# Designing a minibinder for an IS630 family transposase

The target is an IS630 family transposase from Bacteroidota.

Target sequence: MLQTPLCFETVNLYFQDESRFGLFTRNGKALTALGVKPICAFHQVFKSLYLFGAFSPVNGDSFLLEMPFCNADSFQLYLDEFSKQNPNEFKIIVLDNGAFHKAKALKIPDNIAFIFLPPYSPELNPAENMWARFKRSFTNKLFKTLDEVSDFIGEFTKKLTPQSIQTTCAFEYAVSGINWTK

Starting binder: MIEIIREIENPKTKKPIPYRIYALSTDPRVRIKAGSSESRERQFEEIVREFIEIVLAKFPSLEEEDLELVFPR

Predicted structure:
Amino acid sequence: MLQTPLCFETVNLYFQDESRFGLFTRNGKALTALGVKPICAFHQVFKSLYLFGAFSPVNGDSFLLEMPFCNADSFQLYLDEFSKQNPNEFKIIVLDNGAFHKAKALKIPDNIAFIFLPPYSPELNPAENMWARFKRSFTNKLFKTLDEVSDFIGEFTKKLTPQSIQTTCAFEYAVSGINWTK
Amino acid sequence: MIEIIREIENPKTKKPIPYRIYALSTDPRVRIKAGSSESRERQFEEIVREFIEIVLAKFPSLEEEDLELVFPR
């Protein structure tokens, strides 16, 4: 017996991926924060933010979550939050074959199904093009803290439009054989 | 684009971890409507099969076994 209603009003297709952003993303050659050098004994680990993102080539719908961890628990949180966005939409998510995406403890929400890409096939995931856009926007930017990185991610993300996302995800091959207007 | 800030407890430190959500949700009228007269499993299988056919046509070195499908329980 199904635990939730399976009366979905719409269906959508998303490409999903994660990207890491840190103080040394693209500007890692510049230890430029106020002339203060990192103290290697106390700051040996670069801190990072991770952006989970799903982007629809169909209509430009997107769902992103920024968090300082990237693991099975973070992915579970991402799916739970994503499932609440347009809960009557069934979401087909295309993603890479990463270990935490396949974790045995993972509970896939009722409105989500996965299609796993083959191993080592980043060219099949156009979400990589979205990460390239984010990373290019960091060019010649200097950040002192992860809060500044987070704010910049937010500023860039808020400027995204459905058309911009559809274009960036470059998906003639993903949508040309499917009638998305039915 | 909607921004939402939430918190979750860090299981190791018991301190809150903030996380940010950014969501873009278009007009529902530009989405593929799910059919009401068919089994929901059959509807989703059709969409997935169409996607698989597109991928295999565009990437002839792939086989159907290279794509793994996982449905909700």

Each variant's structure and change in binding are computed predictions, not measurements.

## The binder's helix and strands

Trial 1. Phe51, in the binder's helix, rests against target Leu13, Phe15, Val94 and Ile115. What does Phe51→His do?

Result: The variant is expected to be a stronger binder and becomes the incumbent, the design that subsequent trials build on. The smaller, more polar ring meets target Val11 and Ile92, and the pose shifts, bringing binder Ile54 against target Leu13 and Trp180. The gain may come from reseating the helix.

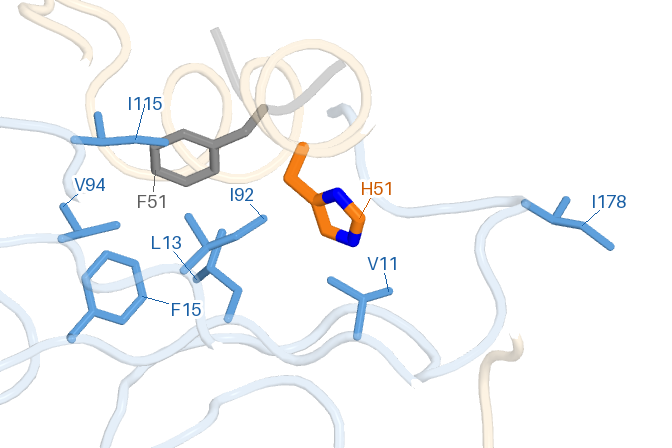
Phe51→His, with the old side chain gray, the new one orange, and target residues including Val11, Leu13 and Ile92 blue. Each close-up shows one of several predicted models, with close polar atoms joined by dashes; a bond that most other predictions lack is treated as absent in the text.

Trial 2. In the binder's strands, Lys15 has no lasting contact, Tyr22 touches target Leu64, Gly154 and Thr157, and Glu68 forms a salt bridge with target Lys102. What follows from Lys15→Ile, Tyr22→His and Glu68→Ile?

Result: A much weaker binder is expected. His22 hydrogen-bonds to target Glu66 and Thr157 but leaves Gly154, and the pose shifts. Reduced packing or the lost salt bridge could be responsible.

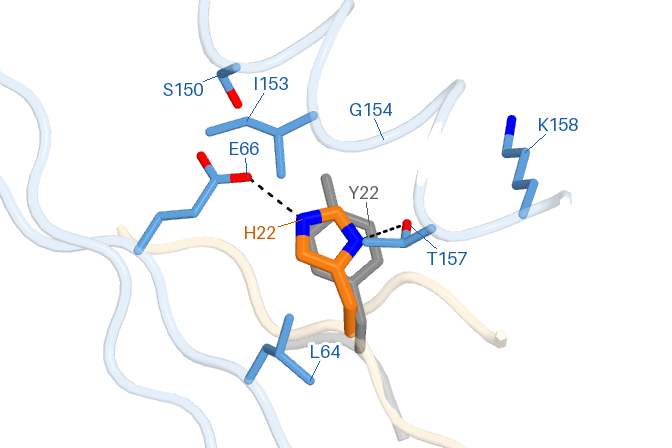
Tyr22→His near target Leu64, Glu66 and Thr157.

Trial 3. On the binder's helix, Ser37 and Ser39 lack steady partners, while Lys58 touches target Phe15 and Pro126. How do Ser37→Glu, Ser39→Asp and Lys58→Ile fare?

Result: This design is expected to be a much stronger binder and becomes the incumbent. Ile58 keeps both contacts and adds target Pro57, while neither acid finds a partner. An uncharged side chain probably suits this nonpolar patch, although no substitution is tested alone.

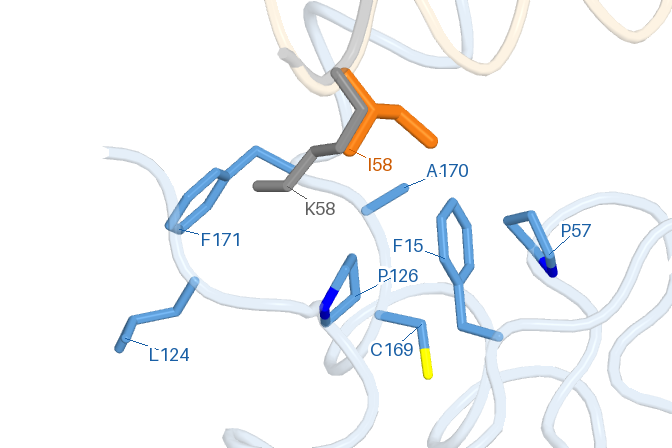
Lys58→Ile near target Phe15, Pro57 and Pro126.

## The central loop and its surroundings

Trial 4. Binder Met1 touches target Thr157 and Lys158, loop residue Val30 pairs backbones with target Val11, and helix residue Phe44 contacts target Val11 and Phe90. What happens with Met1→Tyr, Val30→Ala and Phe44→Glu?

Result: The combination is expected to be a much weaker binder. Tyr1 adds a hydrogen bond to target Gly154, but Ala30 loses its pairing and Glu44 retains only target Phe90. Placing a charge against that hydrophobic surface is a plausible cost.

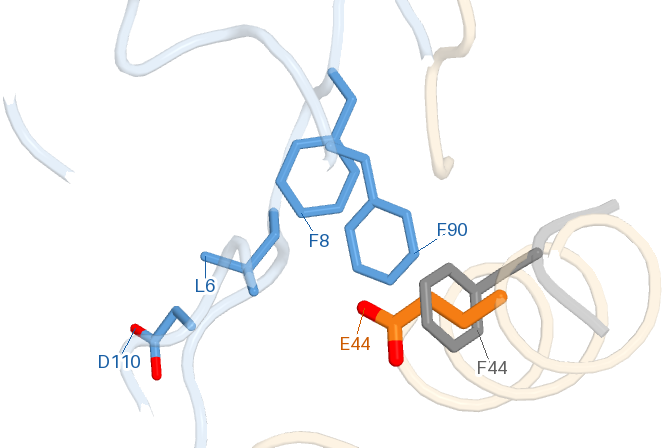
Phe44→Glu near target Phe8 and Phe90, with the old binder laid onto the new pose.

Trial 5. Among the binder's loops, Val30 pairs with target Val11, Leu62 touches target Pro118 and Ser121, and Asp66 hydrogen-bonds to target Tyr120. What of Val30→Trp, Leu62→His and Asp66→Leu?

Result: Expect a weaker binder. Trp30 turns to target Thr10 and Val58, His62 disengages, and Leu66 trades target Tyr120 for Pro118. The new packing may not repay what is lost.

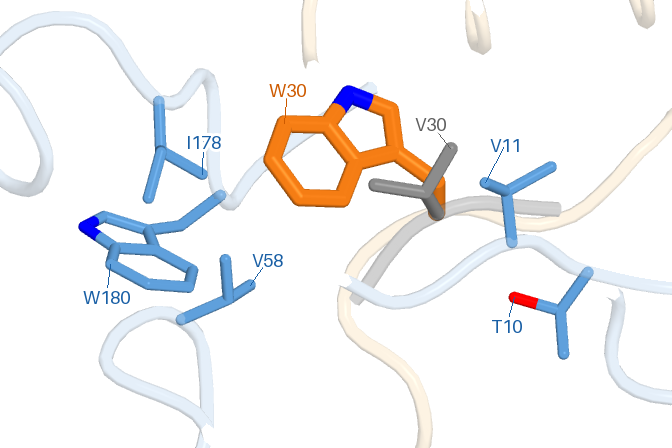
Val30→Trp near target Thr10, Val11 and Val58.

Trial 6. Arg40, in the binder's helix, hydrogen-bonds to the backbone of target Phe8. How does Arg40→Tyr compare?

Result: It is expected to be a comparable binder, so the incumbent stays. Tyr40 bonds to the backbone of target Pro5, perhaps an even exchange. The binder's Val30 also loses its backbone pairing, suggesting that this contact is dispensable.

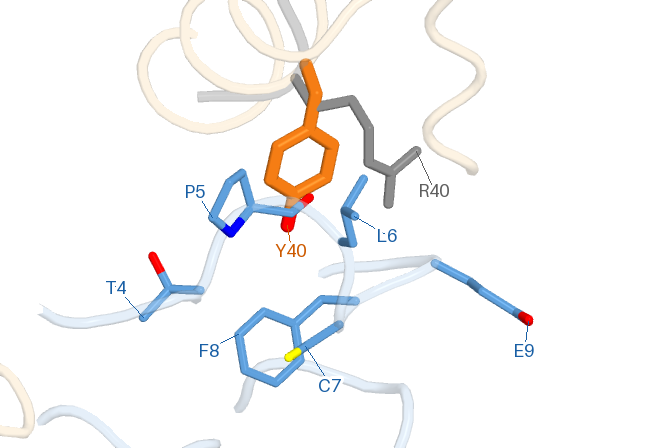
Arg40→Tyr near target Pro5 and Phe8.

Trial 7. Binder Leu24, on a strand, touches target Thr161 and Pro162; helical Val55 meets target Leu13; and Asp66 bonds to target Tyr120. What do Leu24→Val, Val55→Ala and Asp66→Asn bring?

Result: Together they are expected to make a weaker binder. Val24 loses target Thr161, Ala55 keeps target Leu13, and Asn66 has no steady contact. Both replacements of Asp66 give up target Tyr120, hinting that it matters, though neither comes alone.

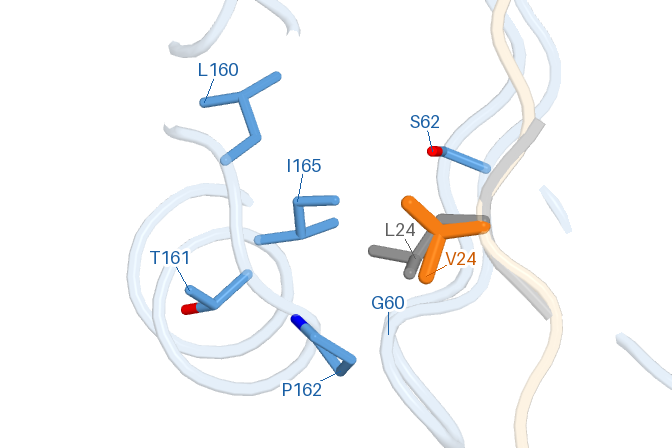
Leu24→Val near target Ser62, Thr161 and Pro162.

Trial 8. Binder loop residue Ile32 pairs backbones with target Glu9 and lies against Glu9 and Val11. What does Ile32→Lys change?

Result: This single substitution is expected to give a weaker binder. Lys32 makes no lasting contact, and binder Thr26 and Asp27 lose backbone-mediated bonds with target Asn59. Isoleucine probably helps hold the whole loop in place.

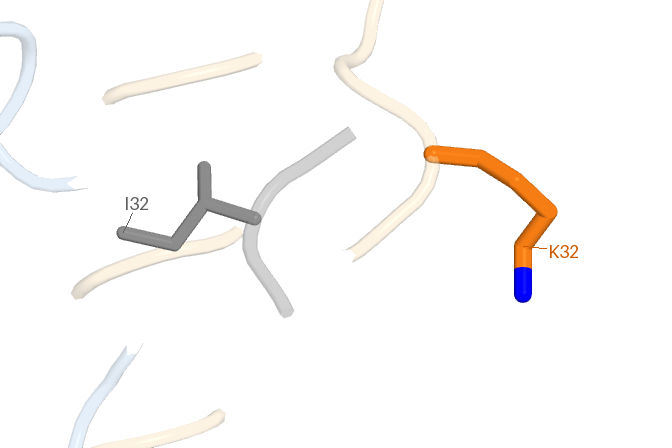
Ile32→Lys, with the old binder laid onto the new pose and no target residue close enough to draw.

## The strands, the helix and the loop beyond it

Trial 9. Binder strand residue Ile17 touches target Pro68 and Phe69. After the binder's helix, Pro60 leans on target Glu123 and Ser61 hydrogen-bonds to it. How do Ile17→Val, Pro60→Gly and Ser61→Gly perform?

Result: A weaker binder is expected. Val17 keeps its partners and adds target Met67, but both glycines lose contact. A more flexible, detached loop is the likelier cause.

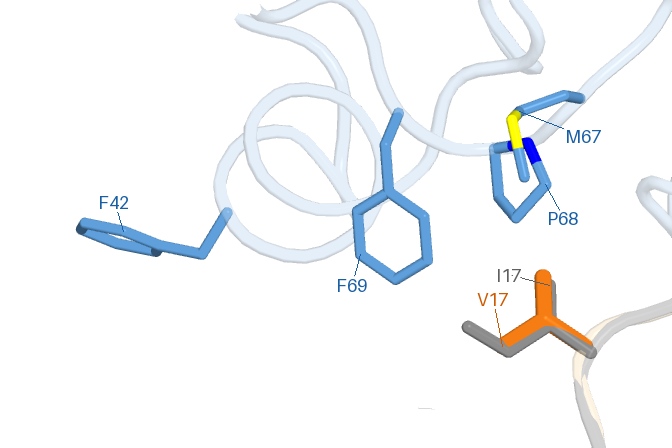
Ile17→Val near target Met67, Pro68 and Phe69.

Trial 10. Binder strand residue Ala23 contacts target Phe63 and Gln85, helical Val48 grazes target Ile92, and Pro60 meets target Glu123. What comes of Ala23→Pro, Val48→Leu and Pro60→Asp?

Result: Expected binding is about the same. Pro23 keeps target Phe63, Leu48 remains marginal, and Asp60 makes a backbone hydrogen bond to target Glu123, possibly offsetting repulsion between the two acids.

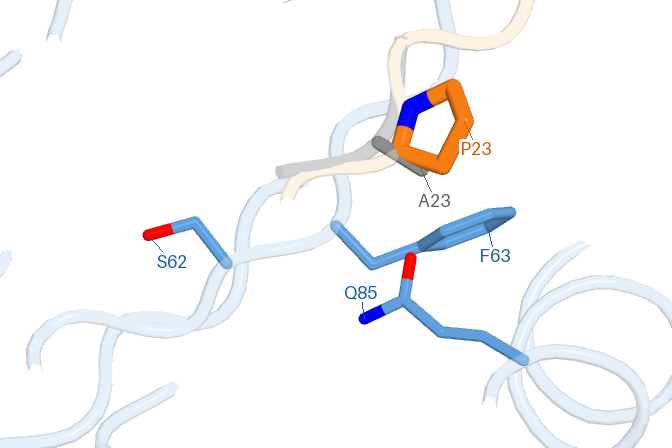
Ala23→Pro near target Phe63 and Gln85.

Trial 11. Binder Ala23 touches target Phe63 and Gln85; His51 touches target Leu13 and Ile92; and Ile58 touches target Phe15, Pro57 and Pro126. What about Ala23→Ser, His51→Phe and Ile58→Phe?

Result: The variant is expected to be a similar binder. Ser23 hydrogen-bonds to target Gln85, Phe51 reaches target Val58 and Trp180, and Phe58 reaches target Ala170 and Phe171. The contacts do not explain why broader packing brings no gain, but histidine appears unnecessary in this setting.

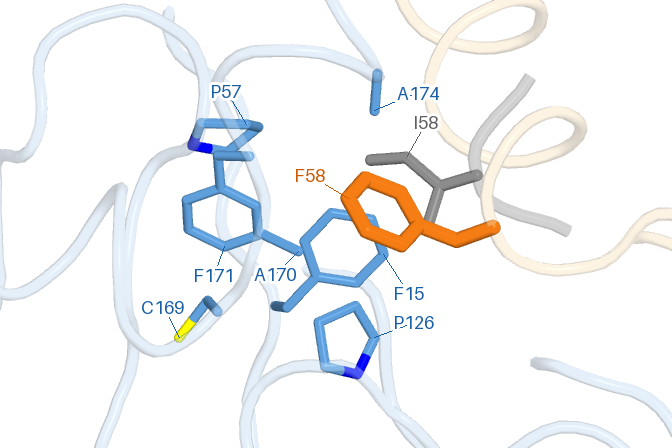
Ile58→Phe near target Phe15, Pro126 and Phe171.

Trial 12. Arg6, on the binder's first strand, forms a salt bridge with target Glu81. What is the effect of Arg6→Lys?

Result: Little change in binding is expected. Lys6 sits near target Lys84 but preserves the bridge, so either positive side chain seems to serve.

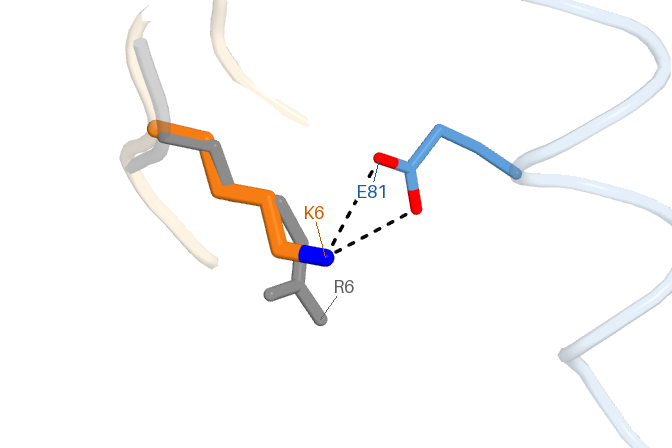
Arg6→Lys beside target Glu81.

Trial 13. Binder helix residue Glu50 has no steady partner. In the following loop, Phe59 nestles among target Phe15, Leu117 and Glu123 through Pro126, while Leu62 touches target Pro118 and Ser121. Where do Glu50→Tyr, Phe59→Tyr and Leu62→Ile lead?

Result: The expected binding matches the incumbent's closely. Tyr50 gains target Ile178 and Trp180, Tyr59 loses target Asn125, and Ile62 loses target Ser121. Gains and losses may cancel.

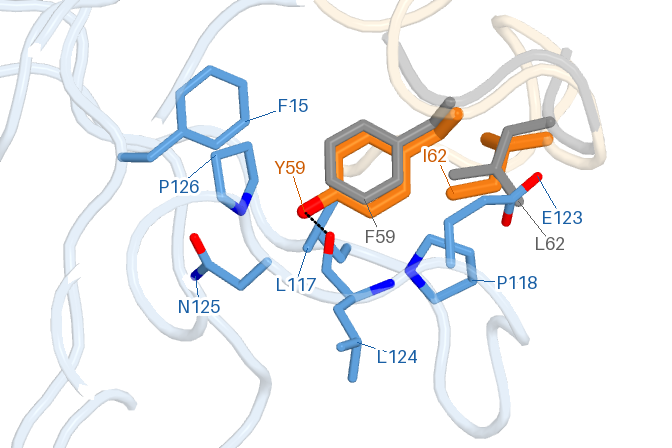
Phe59→Tyr and Leu62→Ile near target Phe15, Pro118 and Leu124.

Trial 14. Binder loop residue Ser25 hydrogen-bonds to target Gln85 and Asn86, helical Glu45 brushes target Met1, and loop residue Leu67 rests on target Ile115. How do Ser25→Asn, Glu45→Gln and Leu67→His fare?

Result: This is expected to be a weaker binder. Asn25 keeps both bonds and Gln45 meets target Leu2, but His67 scarcely reaches target Ile115. Losing that hydrophobic contact may be the cost.

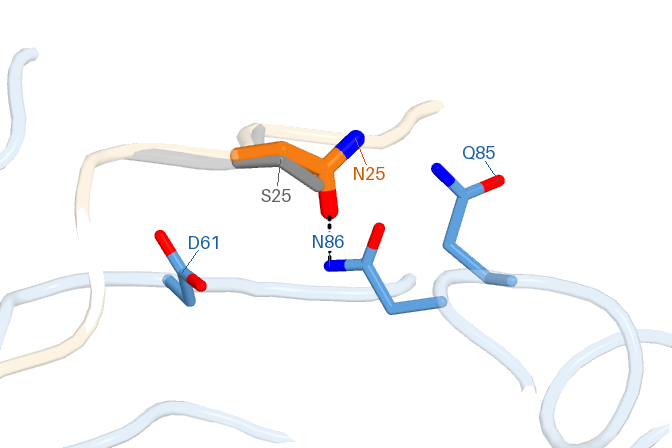
Ser25→Asn near target Gln85 and Asn86.

## The ends of the helix and of the chain

Trial 15. Binder Glu37 has no lasting contact, Arg40 bonds to target Phe8, and Leu67 touches target Ile115. What happens with Glu37→Trp, Arg40→Ile and Leu67→Met?

Result: Expect a much weaker binder. Trp37 meets target Leu2, Pro5 and Phe90, Ile40 meets target Val11, and Met67 keeps its partner. The pose shifts and the central loop loses bonds to target Asn59, so the new packing may displace more useful contacts.

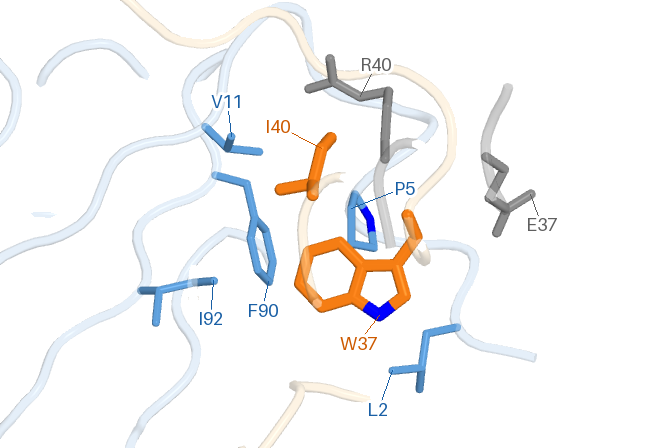
Glu37→Trp and Arg40→Ile near target Leu2, Val11 and Phe90, with the old binder laid onto the new pose.

Trial 16. Binder Leu24 touches target Thr161 and Pro162; Ile54 touches target Leu13, Ile178 and Trp180; and Phe59 sits by target Phe15 and Leu124. What do Leu24→Ile, Ile54→Leu and Phe59→Tyr do?

Result: A binder of similar strength is expected. Ile24 keeps target Pro162, Leu54 swaps target Ile178 for Val175, and Tyr59 retains target Phe15 and Leu124. These conservative substitutions apparently preserve enough packing.

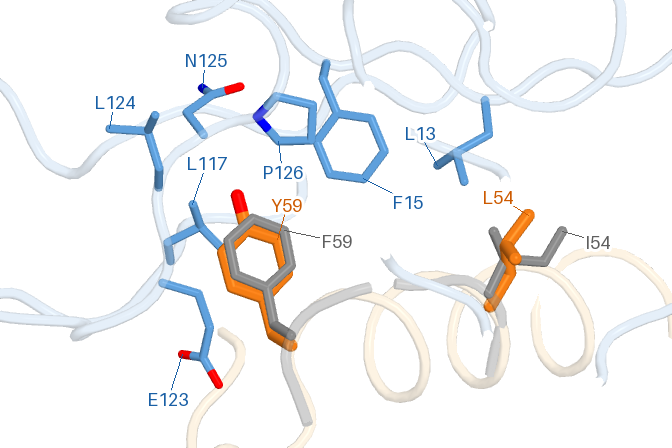
Phe59→Tyr and Ile54→Leu near target Leu13, Phe15 and Leu124.

Trial 17. Binder Met1 touches target Thr157 and Lys158. At the binder's other end, Leu69 meets target Ile115, and Pro72 sits among target Phe90, Ile108, Asp110, Ile112 and Ala113. What follows from Met1→Phe, Leu69→Met and Pro72→Val?

Result: The variant is expected to be a much weaker binder. Phe1 gains partners including target Leu64 and Ile165, and Met69 holds its contact, but Val72 keeps only target Ile108. Losing proline's compact fit may outweigh the added packing.

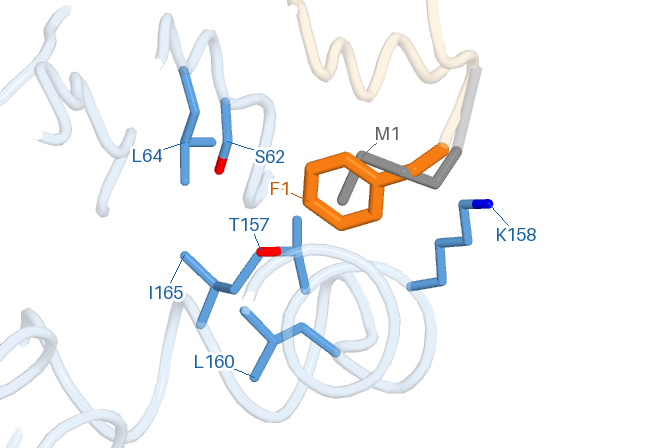
Met1→Phe near target Leu64, Thr157 and Ile165.

## The whole interface

The best design comes from trial 3 and carries Ser37→Glu, Ser39→Asp, Phe51→His and Lys58→Ile. It is expected to be a much stronger binder than the starting design.

Final binder: MIEIIREIENPKTKKPIPYRIYALSTDPRVRIKAGSEEDRERQFEEIVREHIEIVLAIFPSLEEEDLELVFPR

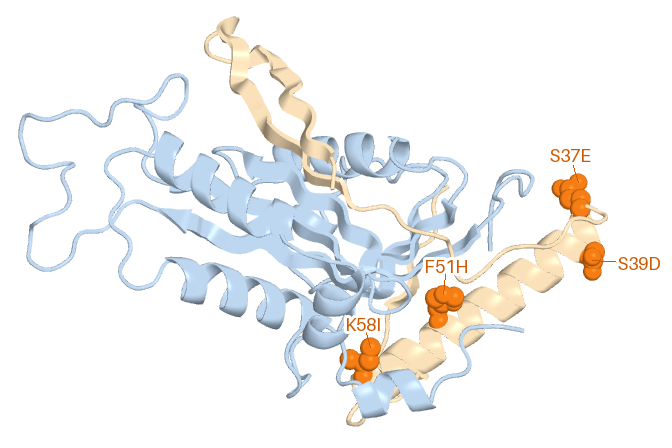
The final complex, with the target pale blue, the binder pale orange, and side chains that differ from the start as orange spheres.

The predictions favor a binder whose strands pair with the target's backbone at Ser62, Leu64 and Glu66, and at Phe114 and Phe116. On the binder, they favor a positive charge at 6, isoleucine at 32, a nonpolar side chain at 58 and an aromatic ring at 59. Histidine at 51 helps in the starting context, though phenylalanine is tolerated alongside other changes.

Less certainly, because the substitutions come in groups, they favor keeping binder Tyr22, Phe44, Leu67 and Pro72 for packing, and Ser61, Asp66 and Glu68 for polar contacts. They disfavor lysine at 32, an acid at 44, paired glycines at 60 and 61, and added bulk that comes at the expense of existing contacts.